Biochemist: The target is a DinB family protein from Mucilaginibacter: MNNAIDLIRQPRRFLLGMITELSLEQLNRIPAGFNNNIAWNLGHMVASQQNICYLRGGVDLKVDVAFWDLYKSGTRPEREFGADDMAIIQTLFTSTLDQLEADLTTELFDNYTPWTTRYGVAITNVHEAVQFLPFHDGLHLGVISSMKRLV

The starting binder is this nanobody: QVQLQESGGGLVQPGGSLRLSCAASGDISNIFSTGWYRQAPGHQRELVAVKFRGRNAEYTESVKGRFTISRDNARKMVYLQMNSLKPEDTAVYYCNALVEGRYSDDDGFENYWGQGTQVTVSS

Co-folded model of the target and the binder:
């Protein structure tokens, strides 16, 4: 279990380091062939963790609902993201993982609602959800790495 | 599949009230959350209220205490009661549903939108 959280945390630290070389303009650019940008993908990794673990766990969001709404599935950038937005994402990359790790030691997720990912993998409890998160983060890290070459 | 149709918009004086309705059709058992959004001319669409199944509603700060989202599962209706209306509330209001799907997005949710209903609070 602790290893699964490290498999999420360490790539997020790497990703934060990678993006320190990017300007706000680059973070907001929507490259040709894409429908969103690097900033959106960073926020989406946080919003999706909340969906996959907390909402499907029958638990209220642990982030501001306006943040979640901005980056949740099915959205795209509808405004420029500024330095304040990026600071929030950077904070949440760490704080939401710390919260999840603490909450996993409790009975908070006992009513987890089973679902099947678009890749055909069944997730029936929060521990399976946590094992899926490294794959999900990896998808978006891959998208961000591709976009970085175009911005 | 879920289809959403809003009604109840109109012209109202400052301080007045309106009740927006949203009729949902299709498989309502798959609706995970319902919400209301608004878009004023020249602005981005913004969240007003969201109600997650089995949990408390969440509201943007500018409407807390004035607006109430509610749901009638038997009638497949979602409502937004808007009280103490201000000119700043003038916008097209959209009903939204977040729906759980087997092969939807990478976290398993899809968004459905209504066509919108105009609310105008007199200038």
């Amino acid at each position: 279990m602790n290893n699964a959280i490290d498999l999420i945390r360490q790539p997020r630290r790497f990703l934060l380091g990678m993006i320190t070389e990017l300007s706000l303009e680059q973070l907001n650019r929507i490259p040709a062939g894409f429908n969103n940008n690097i900033a959106w993908n960073l926020g989406h990794m946080v919003a999706s963790q909340q969906n996959i673990c907390y909402l499907r766990g029958g638990v209220d969001l642990k982030v501001d609902v306006a943040f979640w709404d901005l980056y949740k599935s099915g959205t795209r950038p509808e405004r420029e993201f500024g330095a304040d937005d990026m600071a929030i994402i950077q904070t949440l990359f760490t704080s939401t993982l710390d919260q999840l790790e603490a909450d996993l030691t409790t009975e908070l997720f006992d009513n987890y609602t089973p679902w099947t990912t678009r890749y055909g993998v069944a997730i029936t409890n929060v521990h399976e959800a946590v094992q899926f998160l490294p794959f999900h983060d990896g998808l978006h890290l891959g998208v961000i790495s591709s976009m970085k070459r175009l911005v | 599949q879920v289809q959403l149709q809003e009604s109840g918009g109109g012209l109202v004086q400052p301080g007045g009230s309106l009740r927006l309705s949203c009729a949902a059709s299709g498989d309502i058992s798959n609706i995970f959350s319902t919400g209301w959004y608004r878009q004023a001319p020249g602005h981005q669409r913004e969240l007003v209220a969201v109600k997650f199944r089995g949990r408390n509603a969440e509201y943007t700060e500018s409407v807390k205490g004035r607006f109430t989202i509610s749901r009638d599962n038997a009638r497949k209706m979602v409502y937004l009661q808007m009280n103490s209306l201000k000119p700043e509330d003038t916008a097209v209001y959209y009903c939204n549903a977040l729906v759980e799907g087997r092969y939807s997005d990478d976290d398993g949710f899809e968004n459905y939108w209504g066509q919108g209903t105009q609310v105008t609070v007199s200038s």

Structural biologist: Every structure and binding outcome here comes from prediction rather than measurement.

Biochemist: Numbering each chain sequentially, with no antibody scheme, the first trial is E58L. How does it fare against the starting design?

Structural biologist: About equally in the prediction, so Glu58 stays. This framework residue rests against the target's Val65, and leucine does the same. The contact appears not to need a charge.

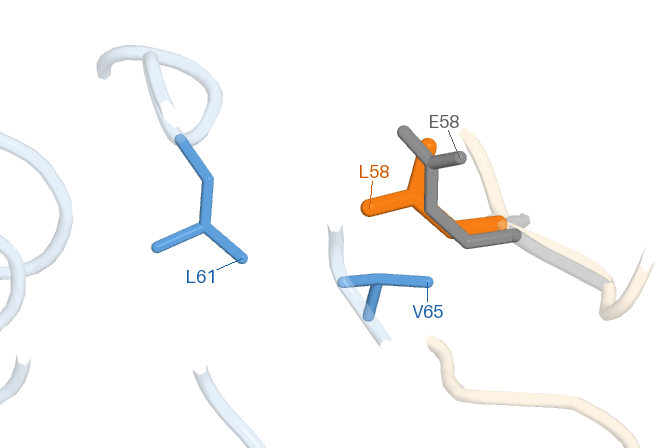
E58L beside target Leu61 and Val65, with the old side chain gray, the new one orange and target residues blue. Only one of the repeated predictions is pictured each time, with dashes for its possible hydrogen bonds; some don't hold up in repeat predictions, and the text doesn't count them.

Biochemist: Is D106Q predicted to bind more tightly or more loosely?

Structural biologist: More loosely. Asp106, in the binder's CDR3 loop, hydrogen-bonds to the target's His136 and His140. The glutamine variant has no reliable pose, but the histidine pair may prefer a short carboxylate to a longer, neutral amide.

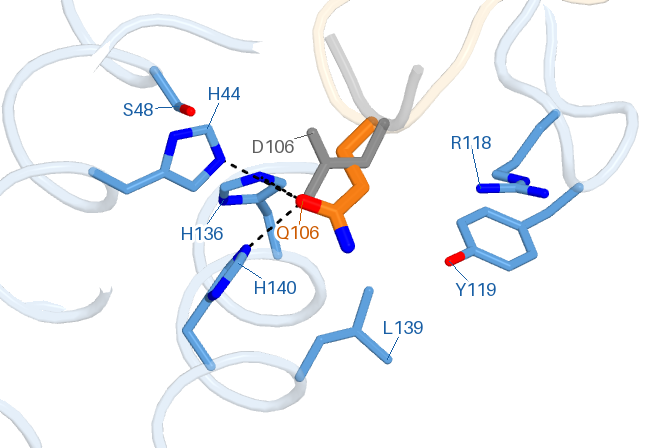
D106Q among target residues including His44, His136 and His140.

Biochemist: Is R55M an upgrade or a downgrade?

Structural biologist: A predicted downgrade. The binder's Arg55, in CDR2, lies along target Leu55, Gly58, Val59 and Asp60. Methionine keeps those contacts except Asp60, which suggests that a polar tip is useful near that acidic residue.

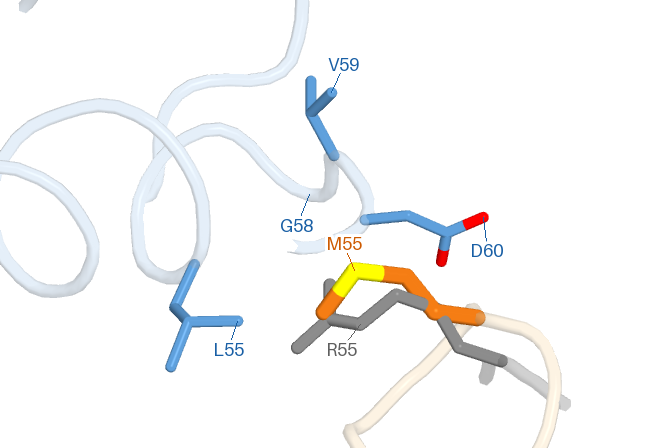
R55M beside target Leu55, Gly58, Val59 and Asp60.

Biochemist: Does F32N bring stronger predicted binding?

Structural biologist: No, modelled binding weakens sharply. Phe32, in CDR1, sits against the target's Leu55. The variant cannot be placed with confidence, but a small, polar asparagine is probably poor cover for that hydrophobic side chain.

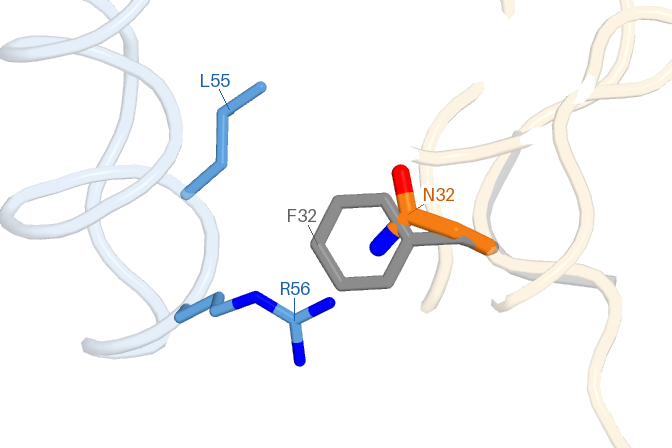
F32N, laid onto the earlier design's pose, near target Leu55 and Arg56.

Biochemist: Does G108E cost us anything?

Structural biologist: Yes, a great deal of predicted binding. Gly108, in CDR3, only grazes target Arg56 and Trp115, and the glutamate variant has no trustworthy pose. There may be no room for a side chain, or the loop may need a backbone shape that glycine adopts most easily.

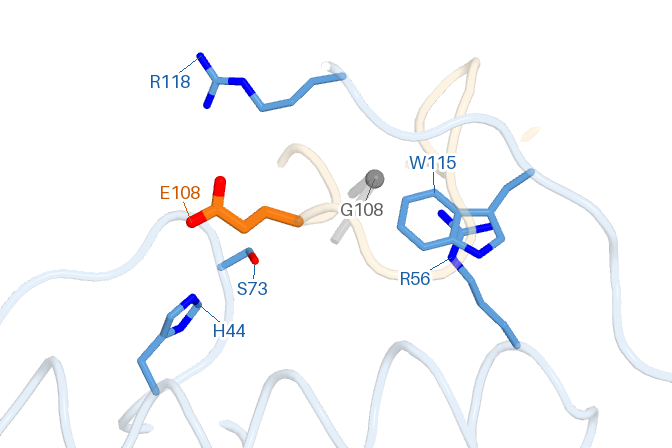
G108E, laid onto the earlier design's pose, with target residues including Arg56, Trp115 and Arg118.

Biochemist: Which way does predicted binding move with R102K?

Structural biologist: It stays about flat, and the mutation is not kept. Arg102, in CDR3, brushes target Thr116 and Thr117, while lysine makes no lasting contact. So light a touch seems to contribute little.

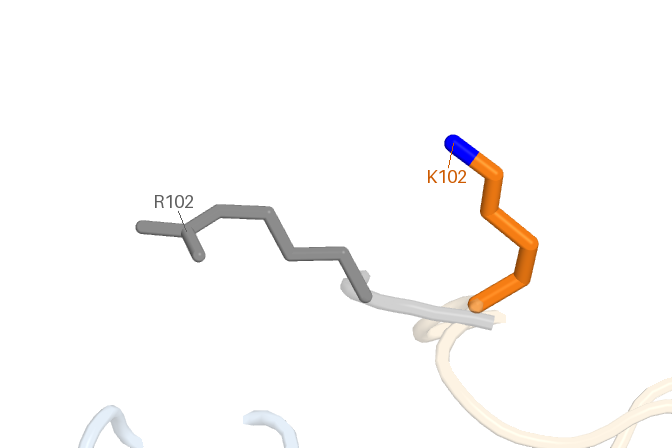
R102K, with the old binder laid onto the new pose and no target residue close enough to draw.

Biochemist: How does L98A fare against the best design so far?

Structural biologist: Far worse in the prediction. Leu98, in CDR3, leans on the target's Trp68. The variant's placement is uncertain, but alanine is probably too short to reach that ring and would leave a gap.

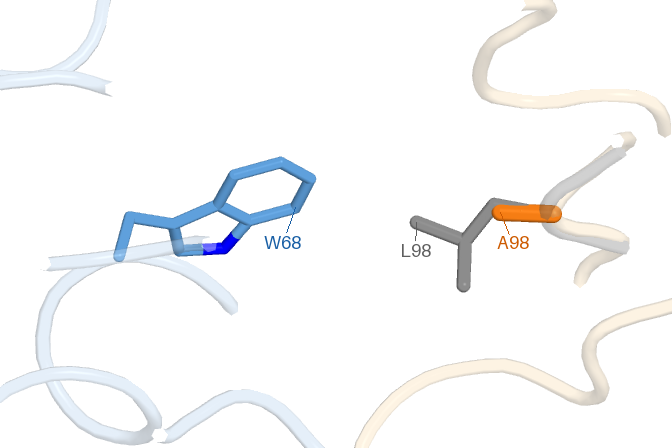
L98A, laid onto the earlier design's pose, beside target Trp68.

Biochemist: Is R55Y expected to bind more tightly or more loosely?

Structural biologist: Much more loosely, as modelled. Arginine's fit along target Leu55 and Gly58 to Asp60 gives way to no dependable pose. A rigid ring may be unable to follow that surface as a flexible chain does.

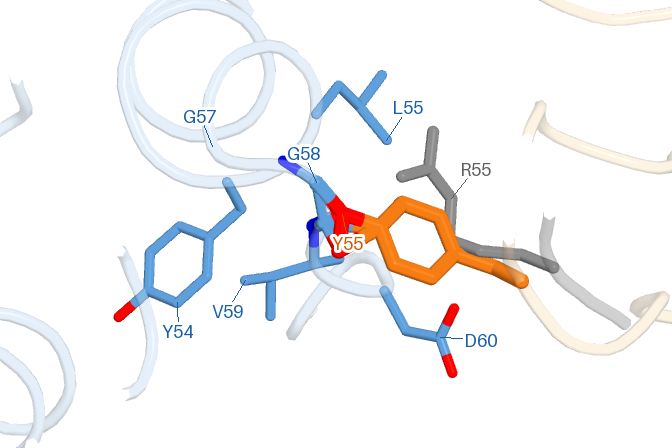
R55Y with target residues including Tyr54, Leu55, Val59 and Asp60.

Biochemist: And R55Q, upgrade or downgrade?

Structural biologist: Neither; it is a predicted sideways move, so arginine stays. Glutamine holds none of arginine's contacts steadily, but binder Phe32 now reaches target Thr113, and binder Phe109 reaches target Leu55. Those gains may compensate, and the contact with target Asp60 is evidently dispensable.

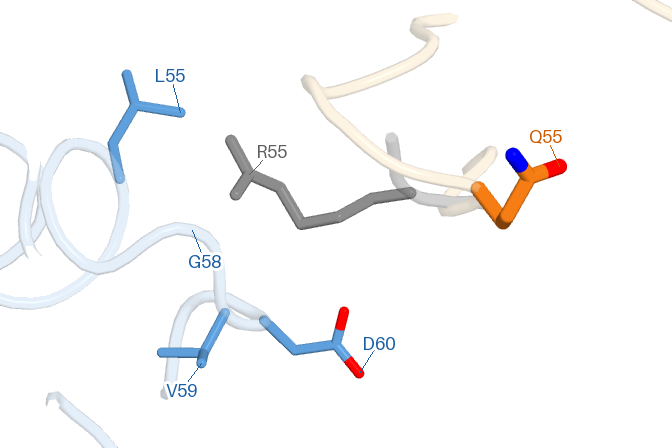
R55Q near target Leu55, Gly58, Val59 and Asp60.

Biochemist: Does R55L strengthen predicted binding?

Structural biologist: No, computed binding falls steeply, and no convincing pose replaces arginine's contacts around target Val59 and Asp60. Since methionine and tyrosine also lose ground while glutamine holds, I infer that this position prefers a flexible, polar side chain, charged or not.

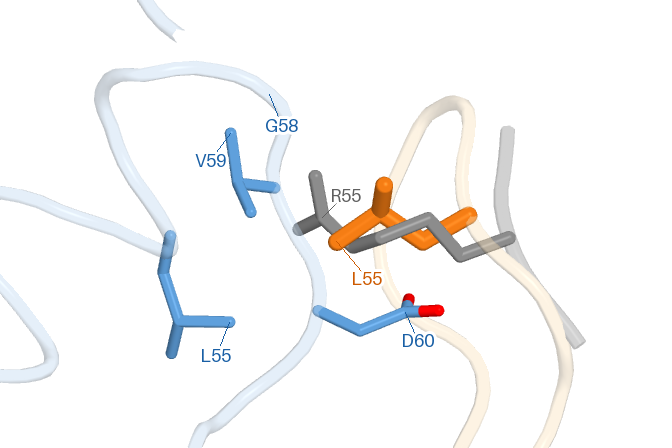
R55L alongside target Leu55, Gly58, Val59 and Asp60.

Biochemist: Is there any cost to D105E?

Structural biologist: No, it gains predicted binding and becomes the best design so far. Asp105, in CDR3, skims target Arg118, whereas the longer glutamate settles against target Ser73. Elsewhere, binder Phe32, Phe52 and Phe109 gain contacts with target Thr113, Val65 and Leu55, respectively. The benefit may come from the extra reach, from snugger aromatic packing, or both.

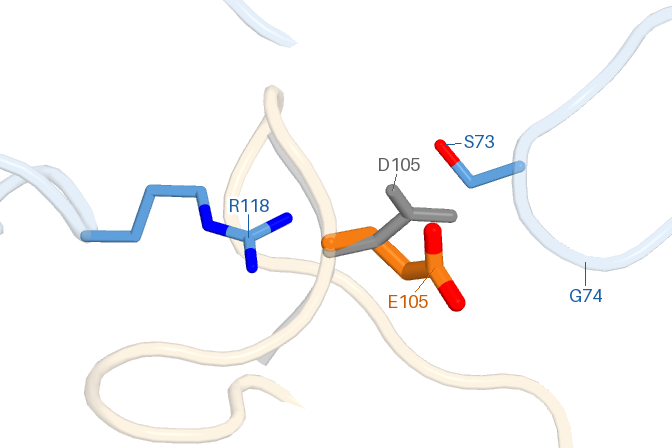
D105E with target Ser73, Gly74 and Arg118.

Biochemist: With Glu105 carried forward, which way does F109Y move predicted binding?

Structural biologist: Far downward. Phe109, in CDR3, nestles among target Asn51, Leu55 and Arg56, and the tyrosine variant cannot be positioned reliably. The added hydroxyl may be hard to accommodate without disturbing that fit.

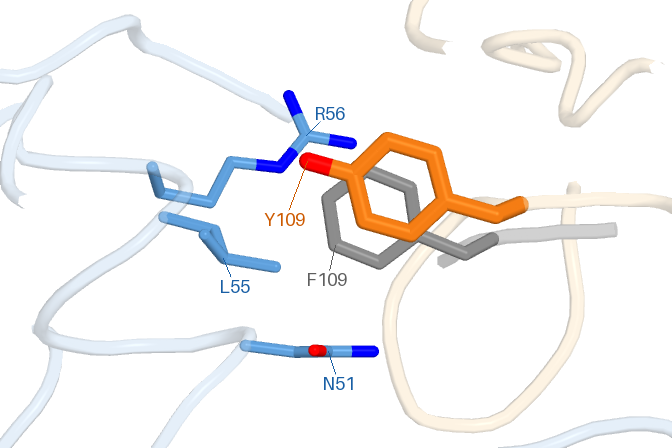
F109Y among target Asn51, Leu55 and Arg56.

Biochemist: How does L98Y fare?

Structural biologist: Far better in the prediction, so it joins D105E in the best design so far. Leucine contacts only target Trp68. Tyrosine keeps that contact, extends to target Leu55 and Lys72, and hydrogen-bonds to Asn51 and Ser73, including the serine's backbone. Its ring probably fills a hydrophobic space while its hydroxyl finds polar partners at the edge, which fits alanine's poor showing.

Nearby, binder Asp107 gains packing against target Ser48, and binder Asn111 bonds to the backbone of target Gly74. Framework residues Gln44 and Leu47 lose their packing against target Glu78 and Val65.

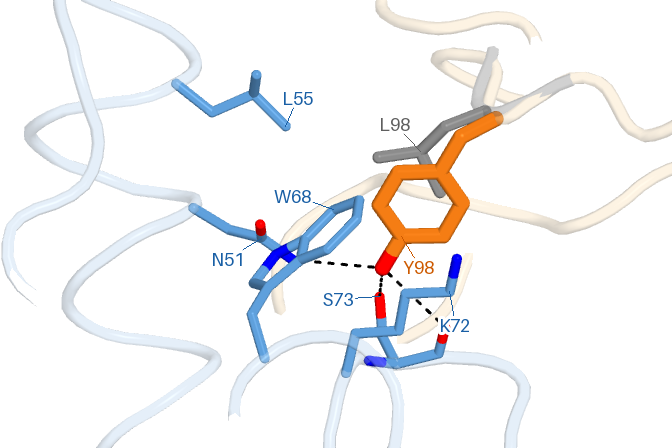
L98Y among target Asn51, Leu55, Trp68, Lys72 and Ser73.

Biochemist: Added to L98Y/D105E, does S104G make predicted binding tighter or looser?

Structural biologist: Neither; it is expected to bind about as well, so serine stays. Either residue at this CDR3 position only grazes target Arg118. The contacts just gained by binder Asp107 and Asn111 disappear, suggesting that they matter little.

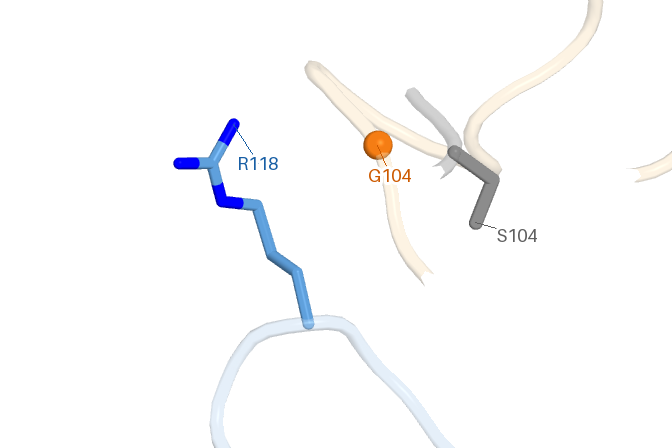
S104G near target Arg118.

Biochemist: Is F109Y an upgrade or a downgrade with Tyr98 present?

Structural biologist: A predicted downgrade. Phenylalanine's packing against target Asn51, Leu55 and Arg56 is exchanged for hydrogen bonds to Asn51 and Arg56 and a contact with Ser73. The pose shifts: binder Leu47 and Tyr103 gain contacts, Phe32, Phe52 and Arg55 lose some, and Glu58 approaches the like charge of target Asp60. The new bonds apparently do not repay the disturbed fit, and phenylalanine is preferred in both backgrounds.

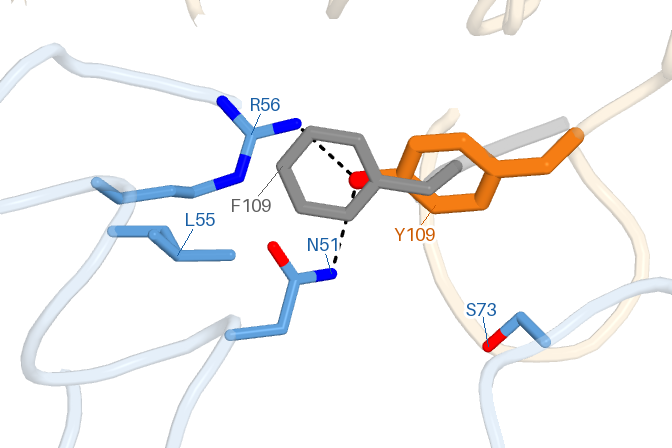
F109Y with target Asn51, Leu55, Arg56 and Ser73.

Biochemist: Does R53S bring stronger predicted binding?

Structural biologist: No, it roughly matches the best design so far and is not kept. Arg53, in CDR2, hardly reaches target Thr113, and serine has no stable contact. Binder Phe32 trades target Thr113 for Asn51, among other rearrangements. Binder Glu58 again nears target Asp60, so that repulsion alone is unlikely to explain the previous trial.

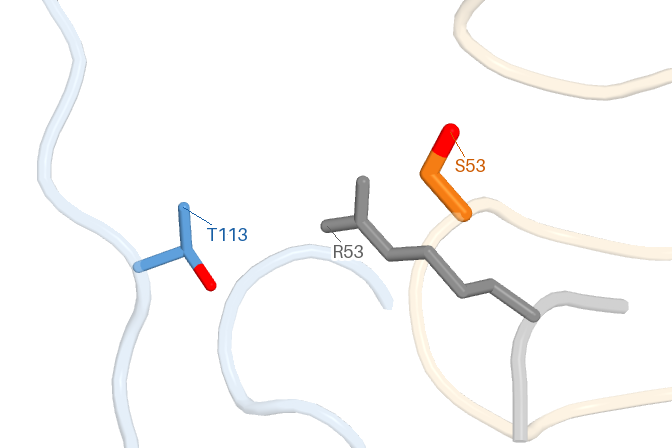
R53S near target Thr113.

Biochemist: Does N96D cost anything?

Structural biologist: No, predicted binding holds, but without a gain Asn96 stays. This CDR3 asparagine lightly touches target Lys72, and aspartate makes that a salt bridge. Binder Arg53 also gains a hydrogen bond to target Thr113. However, binder Glu100 loses packing against target Arg56, Asp107 loses its backbone bond to that arginine, and Asn111 loses its bond to target Gly74. The changes may simply cancel.

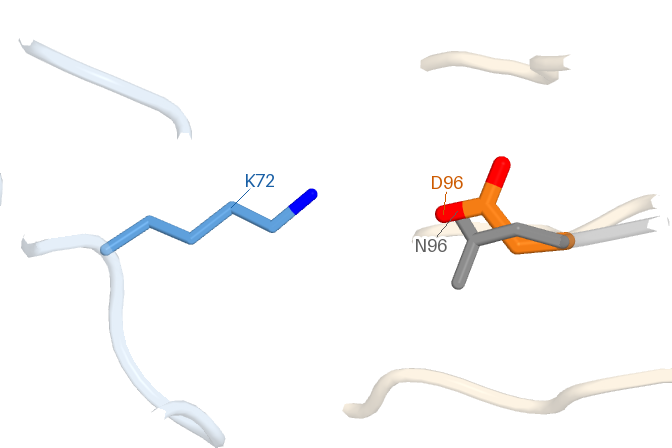
N96D beside target Lys72.

Biochemist: Which design is best overall?

Structural biologist: L98Y/D105E, which has a confidently modelled interface and is predicted to bind far better than the start: QVQLQESGGGLVQPGGSLRLSCAASGDISNIFSTGWYRQAPGHQRELVAVKFRGRNAEYTESVKGRFTISRDNARKMVYLQMNSLKPEDTAVYYCNAYVEGRYSEDDGFENYWGQGTQVTVSS

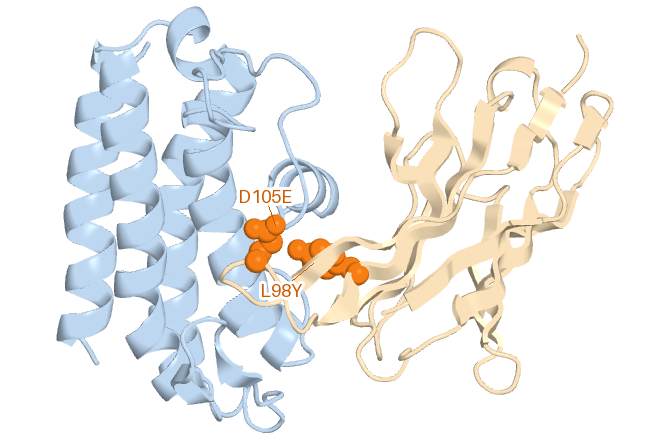
The final complex, with the target pale blue, the binder pale orange and the L98Y/D105E side chains as orange spheres.

Biochemist: What does this target want from a binder?

Structural biologist: The predictions favor aromatic cover for its hydrophobic patch at Leu55 and Trp68, supplied by binder Phe32, Phe52, Tyr98 and Phe109. Tyrosine suits position 98, where it also bonds to target Asn51 and Ser73, while 109 does better with phenylalanine.

They also favor an acidic CDR3, with Glu105 against target Ser73 and Asp106 at target His136 and His140. Other modelled contacts are untested by mutation: binder Asp107 with target Ser48, Asn51 and Ser73, binder Glu100 with target Arg56, and framework Tyr37 with target Asp69 and Lys72.

Binder position 55 does best with a flexible, polar side chain, arginine or glutamine. The predictions argue against hydrophobic or aromatic residues there, and against shrinking 32 or 98, putting glutamine at 106, or replacing Gly108 with glutamate. The mutations tried at binder positions 53, 58, 96, 102 and 104 make little predicted difference, even when one adds a salt bridge.